Q: An arginine on one of the target's helices lies between the two chains of an antibody Fv, touched by both. The target is a response regulator transcription factor from Deinococcus soli, possibly just one domain of it.

Target: MTTPTPCPACAARDVVRAAAQAKIAHLTPRQLDIARLIAQGKRNLQISLELDIGEKTVRNITAQIYAELNLNTRTELGRLVWEAE

Starting design: VH: EVQLQESGPSLVKPSQTLSLTCSVTGDSKKFYSESWIRKFPGNKLEYMGYISSFGRHHYHPSLKSRISITRDTSKNQHYLQLSSVTTEDTATYYCANSDTEYWGEGTLVTVSA VL: DIVLTQSPATLSVTPGDSVSLSCRASQSRYVGLHWYQQKSHESPRLLIKYNDDLNSGIPSRFSGSGSGTDFTLSINSVETEDFGMYFCQQVLSPPLTFGGGTKLEIK

Computed backbone of the complex, before any changes:
Amino acid sequence: MTTPTPCPACAARDVVRAAAQAKIAHLTPRQLDIARLIAQGKRNLQISLELDIGEKTVRNITAQIYAELNLNTRTELGRLVWEAE
Amino acid sequence: EVQLQESGPSLVKPSQTLSLTCSVTGDSKKFYSESWIRKFPGNKLEYMGYISSFGRHHYHPSLKSRISITRDTSKNQHYLQLSSVTTEDTATYYCANSDTEYWGEGTLVTVSA
Amino acid sequence: DIVLTQSPATLSVTPGDSVSLSCRASQSRYVGLHWYQQKSHESPRLLIKYNDDLNSGIPSRFSGSGSGTDFTLSINSVETEDFGMYFCQQVLSPPLTFGGGTKLEIK
């Protein structure tokens, strides 16, 4: 059972989280994995090694994520992932 | 090593809800999504859907009104519920990780009166 | 939805032959192809990731190639353990979809 009276800041956070989750809802499981690693500050080689996929594949999927979400920077993607948490 | 195992009934009557459990043992990676796939008679595979590491769902459009995928991370389990089944839902059901690198053994579910 | 069309439906070969299995996608945008082998009464085994990345533990006689709409799984010098079903799957465009399969059988 959640608290009976949520604070205003908690309610505002919930709205931001729901909006971010809606934006990423259509991403594939692999796209989400890569987005999370990018938000953690991992570089393409690190992501390649963690997921056991080629670095070229990481770059291609990352470009798809940016295109699908209409984003331009890693900072924007990282923020969106953090908000969805 | 990650291992996945399906469990649940092997026979379900039409109009009932099919309920399956996937138990995951080994490494419980935090960024992994959980998914369900089924194989129909005649070797046709269908990706049914997944639940993401953020708790969001993505379901095959043909199943959208009948399917629910949920998880309990404290038990390392995820679940499939498929309501209002018909004989056309007879299939072997597999659970899998997000990248479909690891599949469960599969469990045949027959829908029959 | 991306439709994957596998051909041929059945391929009969003698061990030692080299073969190519085809998977054609209904669109060229955001197709990342996995290839699976499934033998009778077993779970699918991932062979190739993302068109051409050989999965760990898979023999090097398996290889993947292709881009756009046309993708190929090649088996160089088929061995007796290679007979079974082969499926392609696209993993970059929801809903994720599979091909209809190719049966590789002994002549």

How should I read the trials?

A: Every structure is computed, and every effect comes from comparing predicted interfaces, with nothing measured. Numbering is sequential along each chain. Binder residues carry VH or VL, and the rest, like that arginine, Arg30, are the target's. Each trial is compared with the baseline, the best design so far.

Q: What happens to binding with VL Asp53Glu?

A: Predicted binding increases, and this becomes the baseline. In CDR-L2, the aspartate hydrogen-bonds to the backbone of Gly54. Glutamate keeps that bond, adds one to Thr57 and rests against Ile53, probably because its extra methylene extends its reach. Elsewhere, VH Arg56 gains a hydrogen bond to Gln21.

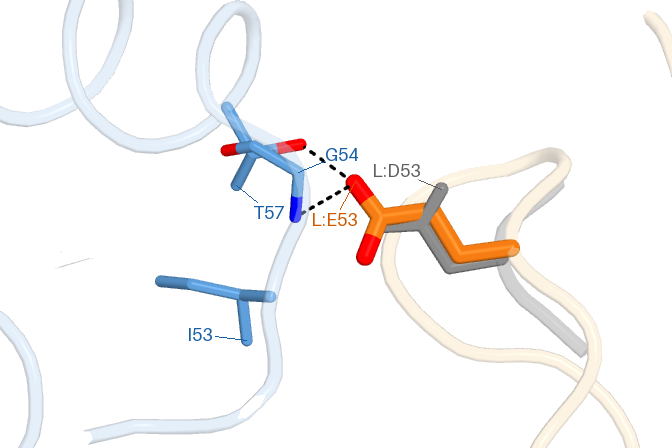
VL Asp53Glu, with the old side chain in gray, the new one in orange, and target Ile53, Gly54 and Thr57 in blue. Only one of the repeated predictions is pictured each time, with dashes for its possible hydrogen bonds; a bond that most other predictions lack is treated as absent in the text.

Q: Is binding preserved, improved or reduced following VH Glu101Phe + VL Pro94Lys?

A: Sharply reduced, in the prediction. In the baseline, VH Glu101 in CDR-H3 forms a salt bridge with Arg30, and VL Pro94 in CDR-L3 lies against Thr28. The variant cannot be placed reliably, so its contacts are unknown and neither mutation can be singled out.

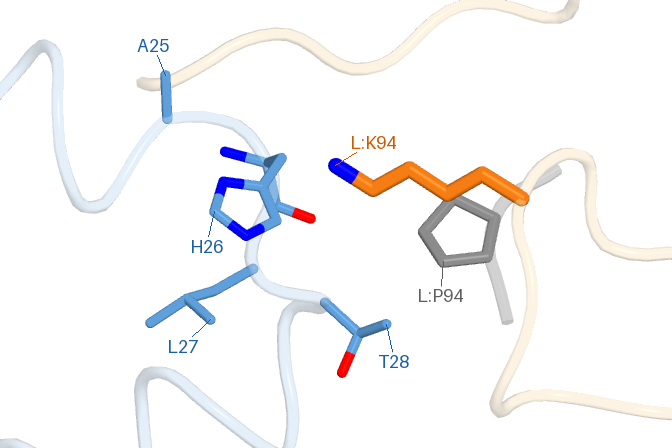
VL Pro94Lys near target Ala25, His26, Leu27 and Thr28, with the variant overlaid on the earlier design's pose.

Q: Does VH Lys30Thr improve affinity?

A: No, computed affinity is steady, and the baseline stays. Neither side chain at this CDR-H1 position holds a lasting contact with the target. VH Phe31 newly touches Leu37 and Gln40, and VH Tyr50 touches Thr28, to no evident benefit.

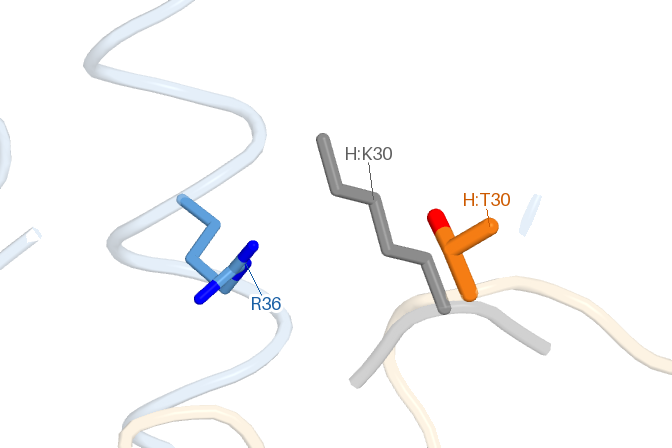
VH Lys30Thr with target Arg36.

Q: Is VH Asp99Met an upgrade over the baseline?

A: No, it's a large predicted downgrade, with no trustworthy model of the complex. This CDR-H3 aspartate sits against Arg30 and forms a salt bridge with it. Methionine is longer and uncharged, so it probably leaves the arginine without an important partner.

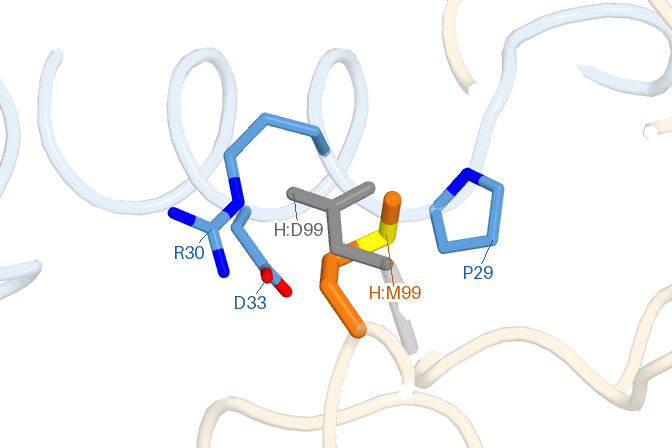
VH Asp99Met with target Pro29, Arg30 and Asp33.

Q: Does VL Tyr50Pro tend to improve or spoil binding?

A: It is predicted to spoil it badly, leaving the binding position uncertain. This CDR-L2 tyrosine hydrogen-bonds to Arg30 while its ring covers Ile53, Thr57 and Ile61. Proline offers neither the hydroxyl nor the broad surface, and it may also distort the loop.

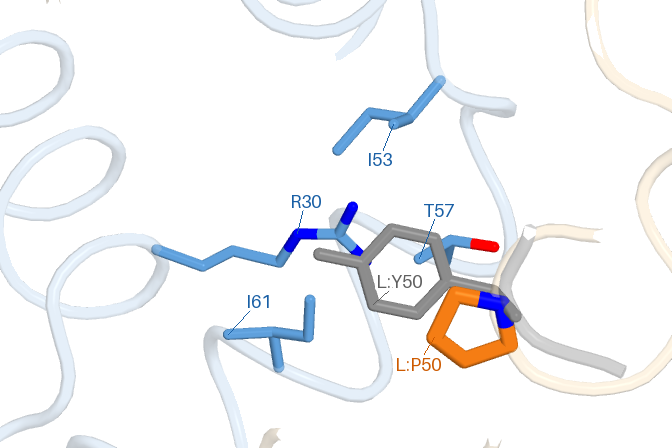
VL Tyr50Pro with target Arg30, Ile53, Thr57 and Ile61.

Q: Compared with the baseline, does VH Ser52Asn + VH Arg56Gln bind better?

A: Yes, modelled binding improves, and the pair joins the baseline. Both sit in CDR-H2. The serine only grazes Leu32, whereas the larger asparagine settles against it. The arginine touches and hydrogen-bonds to Gln21; glutamine stays against that residue, bonds to its backbone and also meets Ala25. A closer fit along this helix seems likely, though the credit cannot be divided.

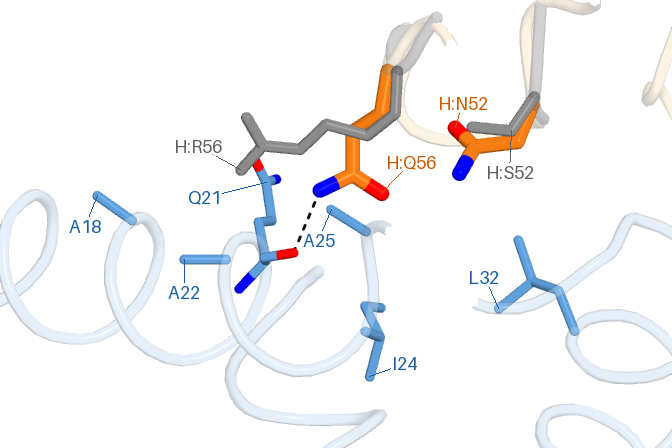
VH Ser52Asn + VH Arg56Gln with target Gln21, Ile24, Ala25 and Leu32.

Q: What does VH Tyr32Ser + VH Ser53Ala do to binding?

A: Predicted binding stays put, as does the baseline. In CDR-H1, the tyrosine has no stable target contact, while serine touches Asp33 and hydrogen-bonds to it through both side chain and backbone. In CDR-H2, alanine gives up VH Ser53's hydrogen bond to Arg36 and only brushes Leu32 and Arg36. VL Asp52 also gains a salt bridge with Lys56. Gains and losses might cancel, or all might be minor.

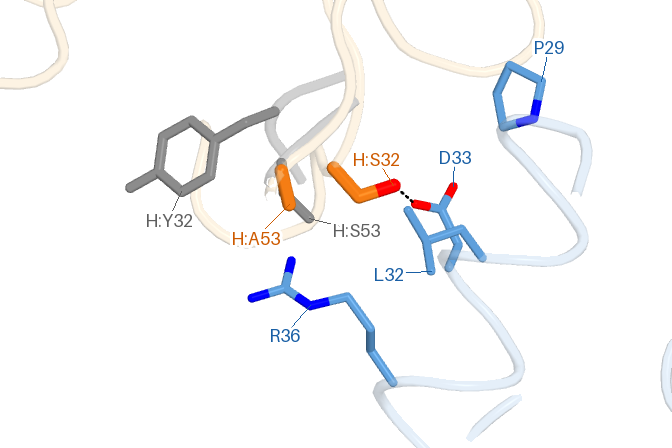
VH Tyr32Ser + VH Ser53Ala with target Pro29, Leu32, Asp33 and Arg36.

Q: With VH Tyr32Ser alone, is binding preserved, improved or reduced?

A: Preserved, by the prediction, so it is not carried forward. The serine again bonds to Asp33 and also touches Leu32, while VH Lys30 bonds to the backbone of Glu50. These contacts bring no net gain, perhaps because they merely replace bonds to water. Since the outcome is similar with or without VH Ser53Ala, that serine's bond to Arg36 looks dispensable here.

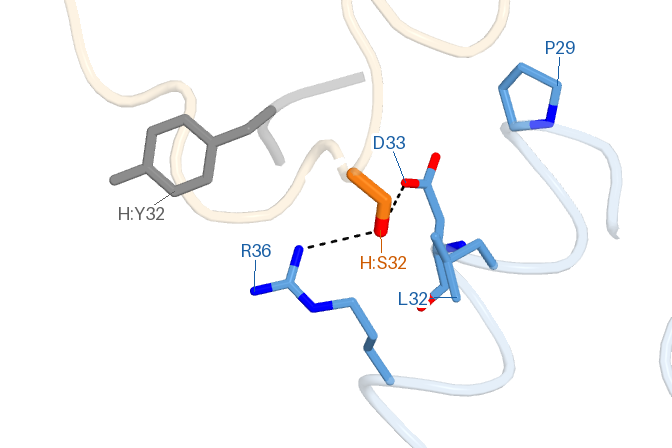
VH Tyr32Ser with target Pro29, Leu32, Asp33 and Arg36.

Q: Does affinity improve with VH Ser98Glu + VL Pro94Lys?

A: No, predicted affinity drops. VH Ser98 in CDR-H3 hydrogen-bonds to Asp33. Glutamate forms a salt bridge with Arg30 but brings its negative charge close to Asp33, a plausible cost. The lysine trades proline's contact with Thr28 for contact with His26 and a hydrogen bond to the backbone of Ala25. VL Leu92 also loses its backbone bond to Gln64.

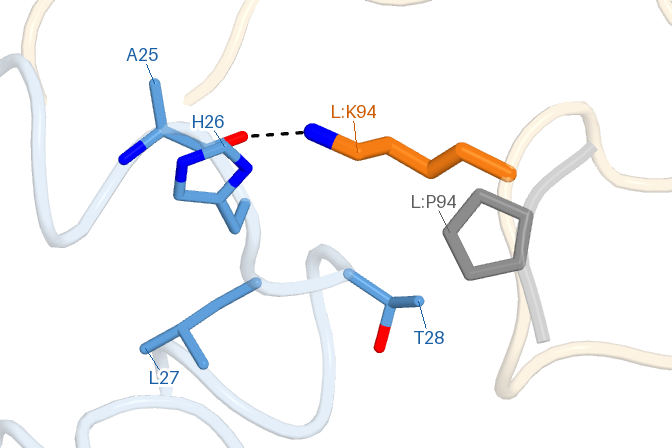
VL Pro94Lys with target Ala25, His26, Leu27 and Thr28.

Q: Would VH Phe54Glu be an upgrade?

A: No, it's a computed downgrade. This CDR-H2 ring nestles among Ile24, Leu32, Ala84 and Glu85, a largely nonpolar patch. Glutamate gains a salt bridge with Arg36 but loses that packing and sits near the like charge of Glu85. VH Gln56 also loses packing against Gln21. The ion pair apparently cannot replace the ring.

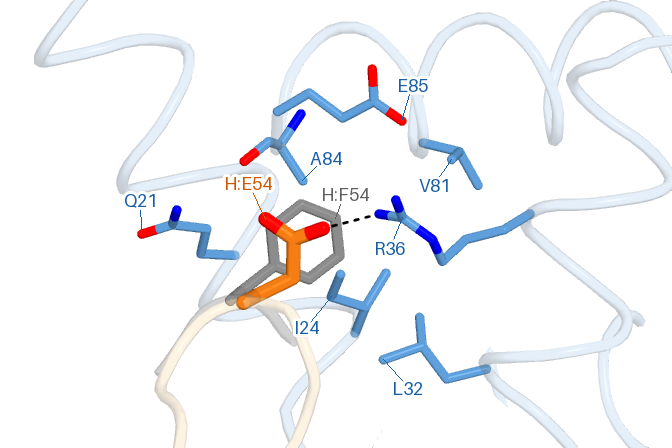
VH Phe54Glu with target Ile24, Leu32, Arg36, Ala84 and Glu85.

Q: Does VH Asn52Leu + VH Ser98Glu help or spoil binding?

A: It tends to spoil it in the prediction. Leucine extends the asparagine's contact with Leu32 to Ala25 and Pro29, and VH Tyr50 gains contact with Thr28, but VH Gln56 loses its bond to the Gln21 backbone. Glutamate again replaces a hydrogen bond to Asp33 with a like charge, this time without a salt bridge. That repulsion is a suspect in both VH Ser98Glu trials, though neither isolates it.

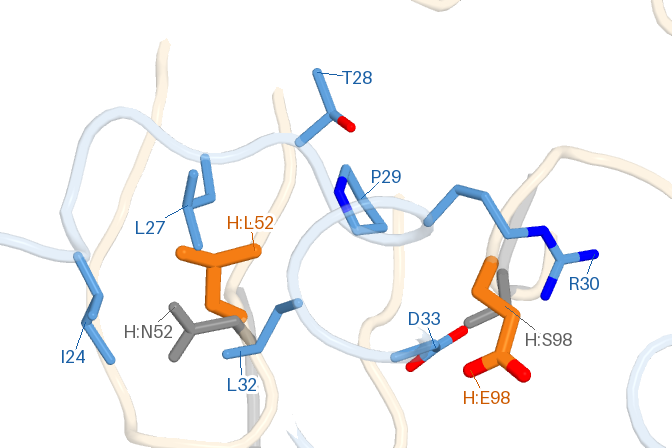
VH Asn52Leu + VH Ser98Glu with target Pro29, Arg30, Leu32 and Asp33.

Q: Next to the baseline, is binding better with VL Glu53Lys?

A: No, modelled binding declines. Lysine turns to Asp52 and forms a salt bridge, abandoning the glutamate's contacts with Ile53, Gly54 and Thr57. VH His58 gains a bond to the Ala25 backbone and touches His26, without making up the difference. The position seems to suit a hydrogen-bond acceptor, which aspartate and glutamate are and charged lysine is not.

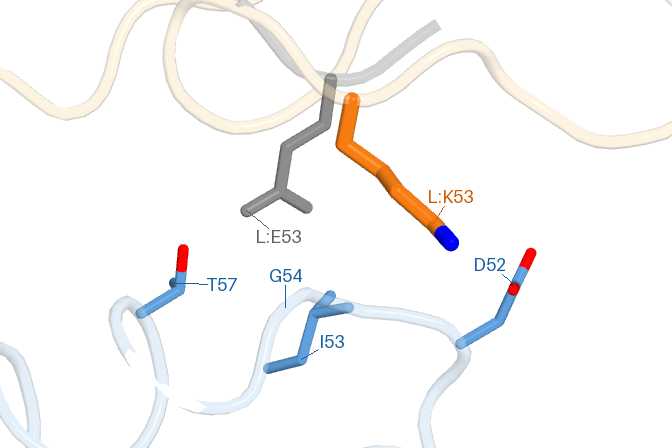
VL Glu53Lys with target Asp52, Ile53, Gly54 and Thr57.

Q: What happens with VH Gln56Leu + VH Glu101Thr?

A: Binding is expected to stay put, and the baseline is unchanged. Leucine still lies against Gln21 but lacks glutamine's bond to its backbone and the contact with Ala25. VH Glu101 only skims Arg30 in this baseline, and threonine makes no consistent contact. Neither original side chain looks essential here.

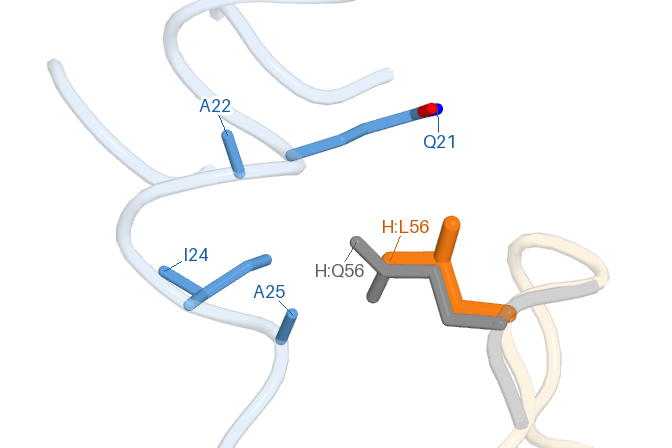
VH Gln56Leu with target Gln21, Ala22, Ile24 and Ala25.

Q: Does VH Lys30Arg + VL Lys49Tyr leave binding preserved, improved or reduced?

A: Greatly reduced, in a prediction that yields no dependable arrangement of the complex. VH Lys30 has no regular target contact. VL Lys49, a framework residue, forms a salt bridge with Asp52 and hydrogen-bonds to its backbone. Tyrosine cannot supply that charge, making it the likelier cause, although it is not tried alone.

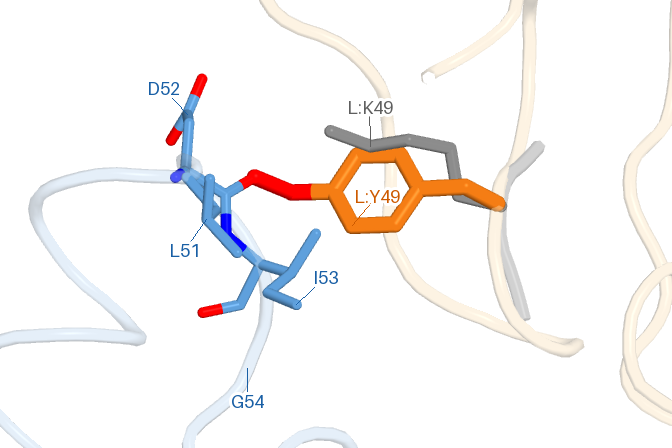
VL Lys49Tyr with target Leu51, Asp52, Ile53 and Gly54.

Q: Does VL Val91Asp + VL Pro94Lys raise affinity?

A: Yes, predicted affinity improves, and both CDR-L3 mutations enter the baseline. Valine hardly reaches Thr28, while aspartate hydrogen-bonds to it through its own backbone. Lysine leaves proline's place against Thr28 to lie along His26 and bond to the backbones of Ala25 and His26, plausibly because carbonyls at a helix end welcome a positive donor. VH His58 now touches Ala25 and bonds to its backbone, and VL Leu92 gains contact with Arg30 while losing its bond to Gln64. The lysine also appears in two poorer variants, so the gain can only be assigned to the pair.

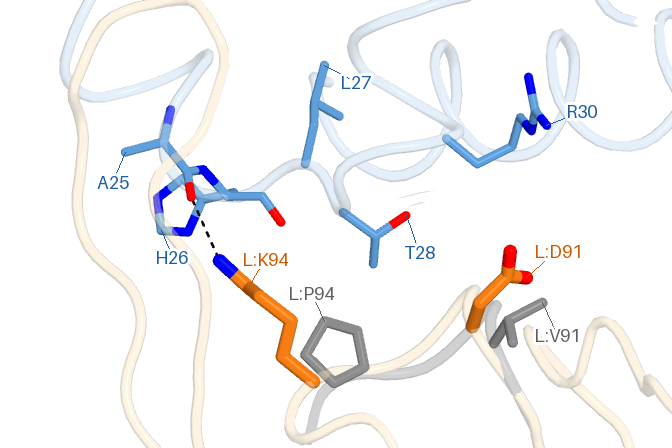
VL Val91Asp + VL Pro94Lys with target Ala25, His26, Thr28 and Arg30.

Q: Is VL Tyr30Phe an upgrade on that baseline?

A: No, it's a predicted downgrade. The CDR-L1 tyrosine leans on Gln64, whereas phenylalanine makes only glancing contact with Asn60 and Gln64. VL Leu96 gains contact with Pro29. The hydroxyl may suit this polar surface, but it shows no hydrogen bond to the target, so the contacts explain the loss only partly.

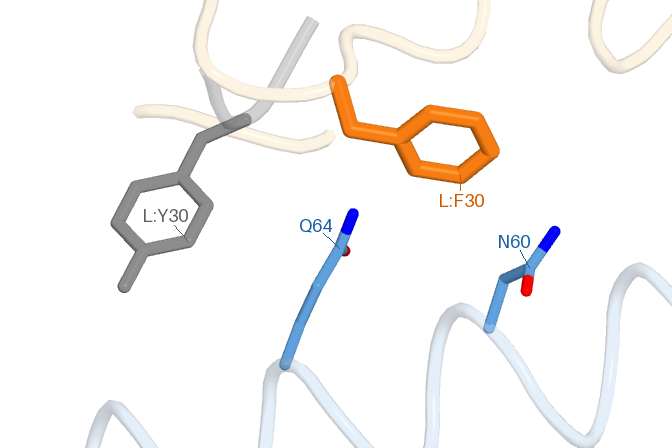
VL Tyr30Phe with target Asn60 and Gln64, with the old binder overlaid on the new pose.

Q: Which design comes out best overall?

A: The one carrying VH Ser52Asn + VH Arg56Gln + VL Asp53Glu + VL Val91Asp + VL Pro94Lys. It is predicted to bind far better than the start, with a confidently modelled interface.

Final design: VH: EVQLQESGPSLVKPSQTLSLTCSVTGDSKKFYSESWIRKFPGNKLEYMGYINSFGQHHYHPSLKSRISITRDTSKNQHYLQLSSVTTEDTATYYCANSDTEYWGEGTLVTVSA VL: DIVLTQSPATLSVTPGDSVSLSCRASQSRYVGLHWYQQKSHESPRLLIKYNDELNSGIPSRFSGSGSGTDFTLSINSVETEDFGMYFCQQDLSKPLTFGGGTKLEIK

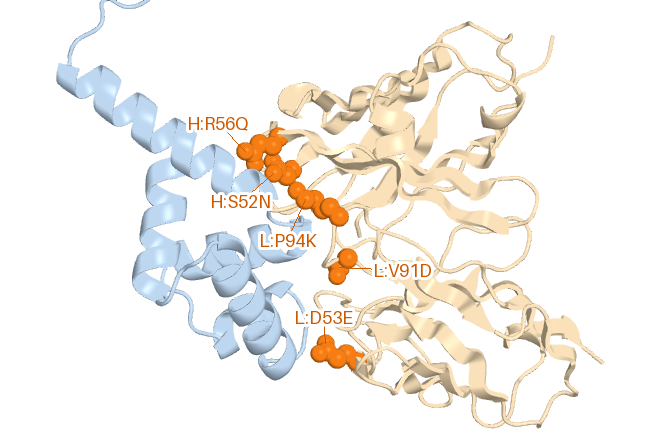
The whole final complex, with the target in pale blue, the binder in pale orange and side chains that differ from the start as orange spheres.

Q: What does this target want from a binder?

A: The predictions favor meeting Arg30 with an acid at VH 99 and a tyrosine at VL 50, whose ring also covers Ile53 and Ile61. They favor an aromatic ring at VH 54 for the patch around Ile24 and Leu32, and tyrosine at VL 30 against Gln64. The loop from Asp52 to Gly54 suits a long acidic side chain at VL 53 and probably a positive one at VL 49. Two combinations are favored as pairs: asparagine and glutamine at VH 52 and 56, and aspartate and lysine at VL 91 and 94.

They argue against stripping Arg30 of its main partners, placing acids beside Asp33 or Glu85, and trading good packing or hydrogen bonds for a lone salt bridge. Extra contacts at VH 32 bring no predicted benefit, so what a mutation gives up deserves as much attention as what it adds.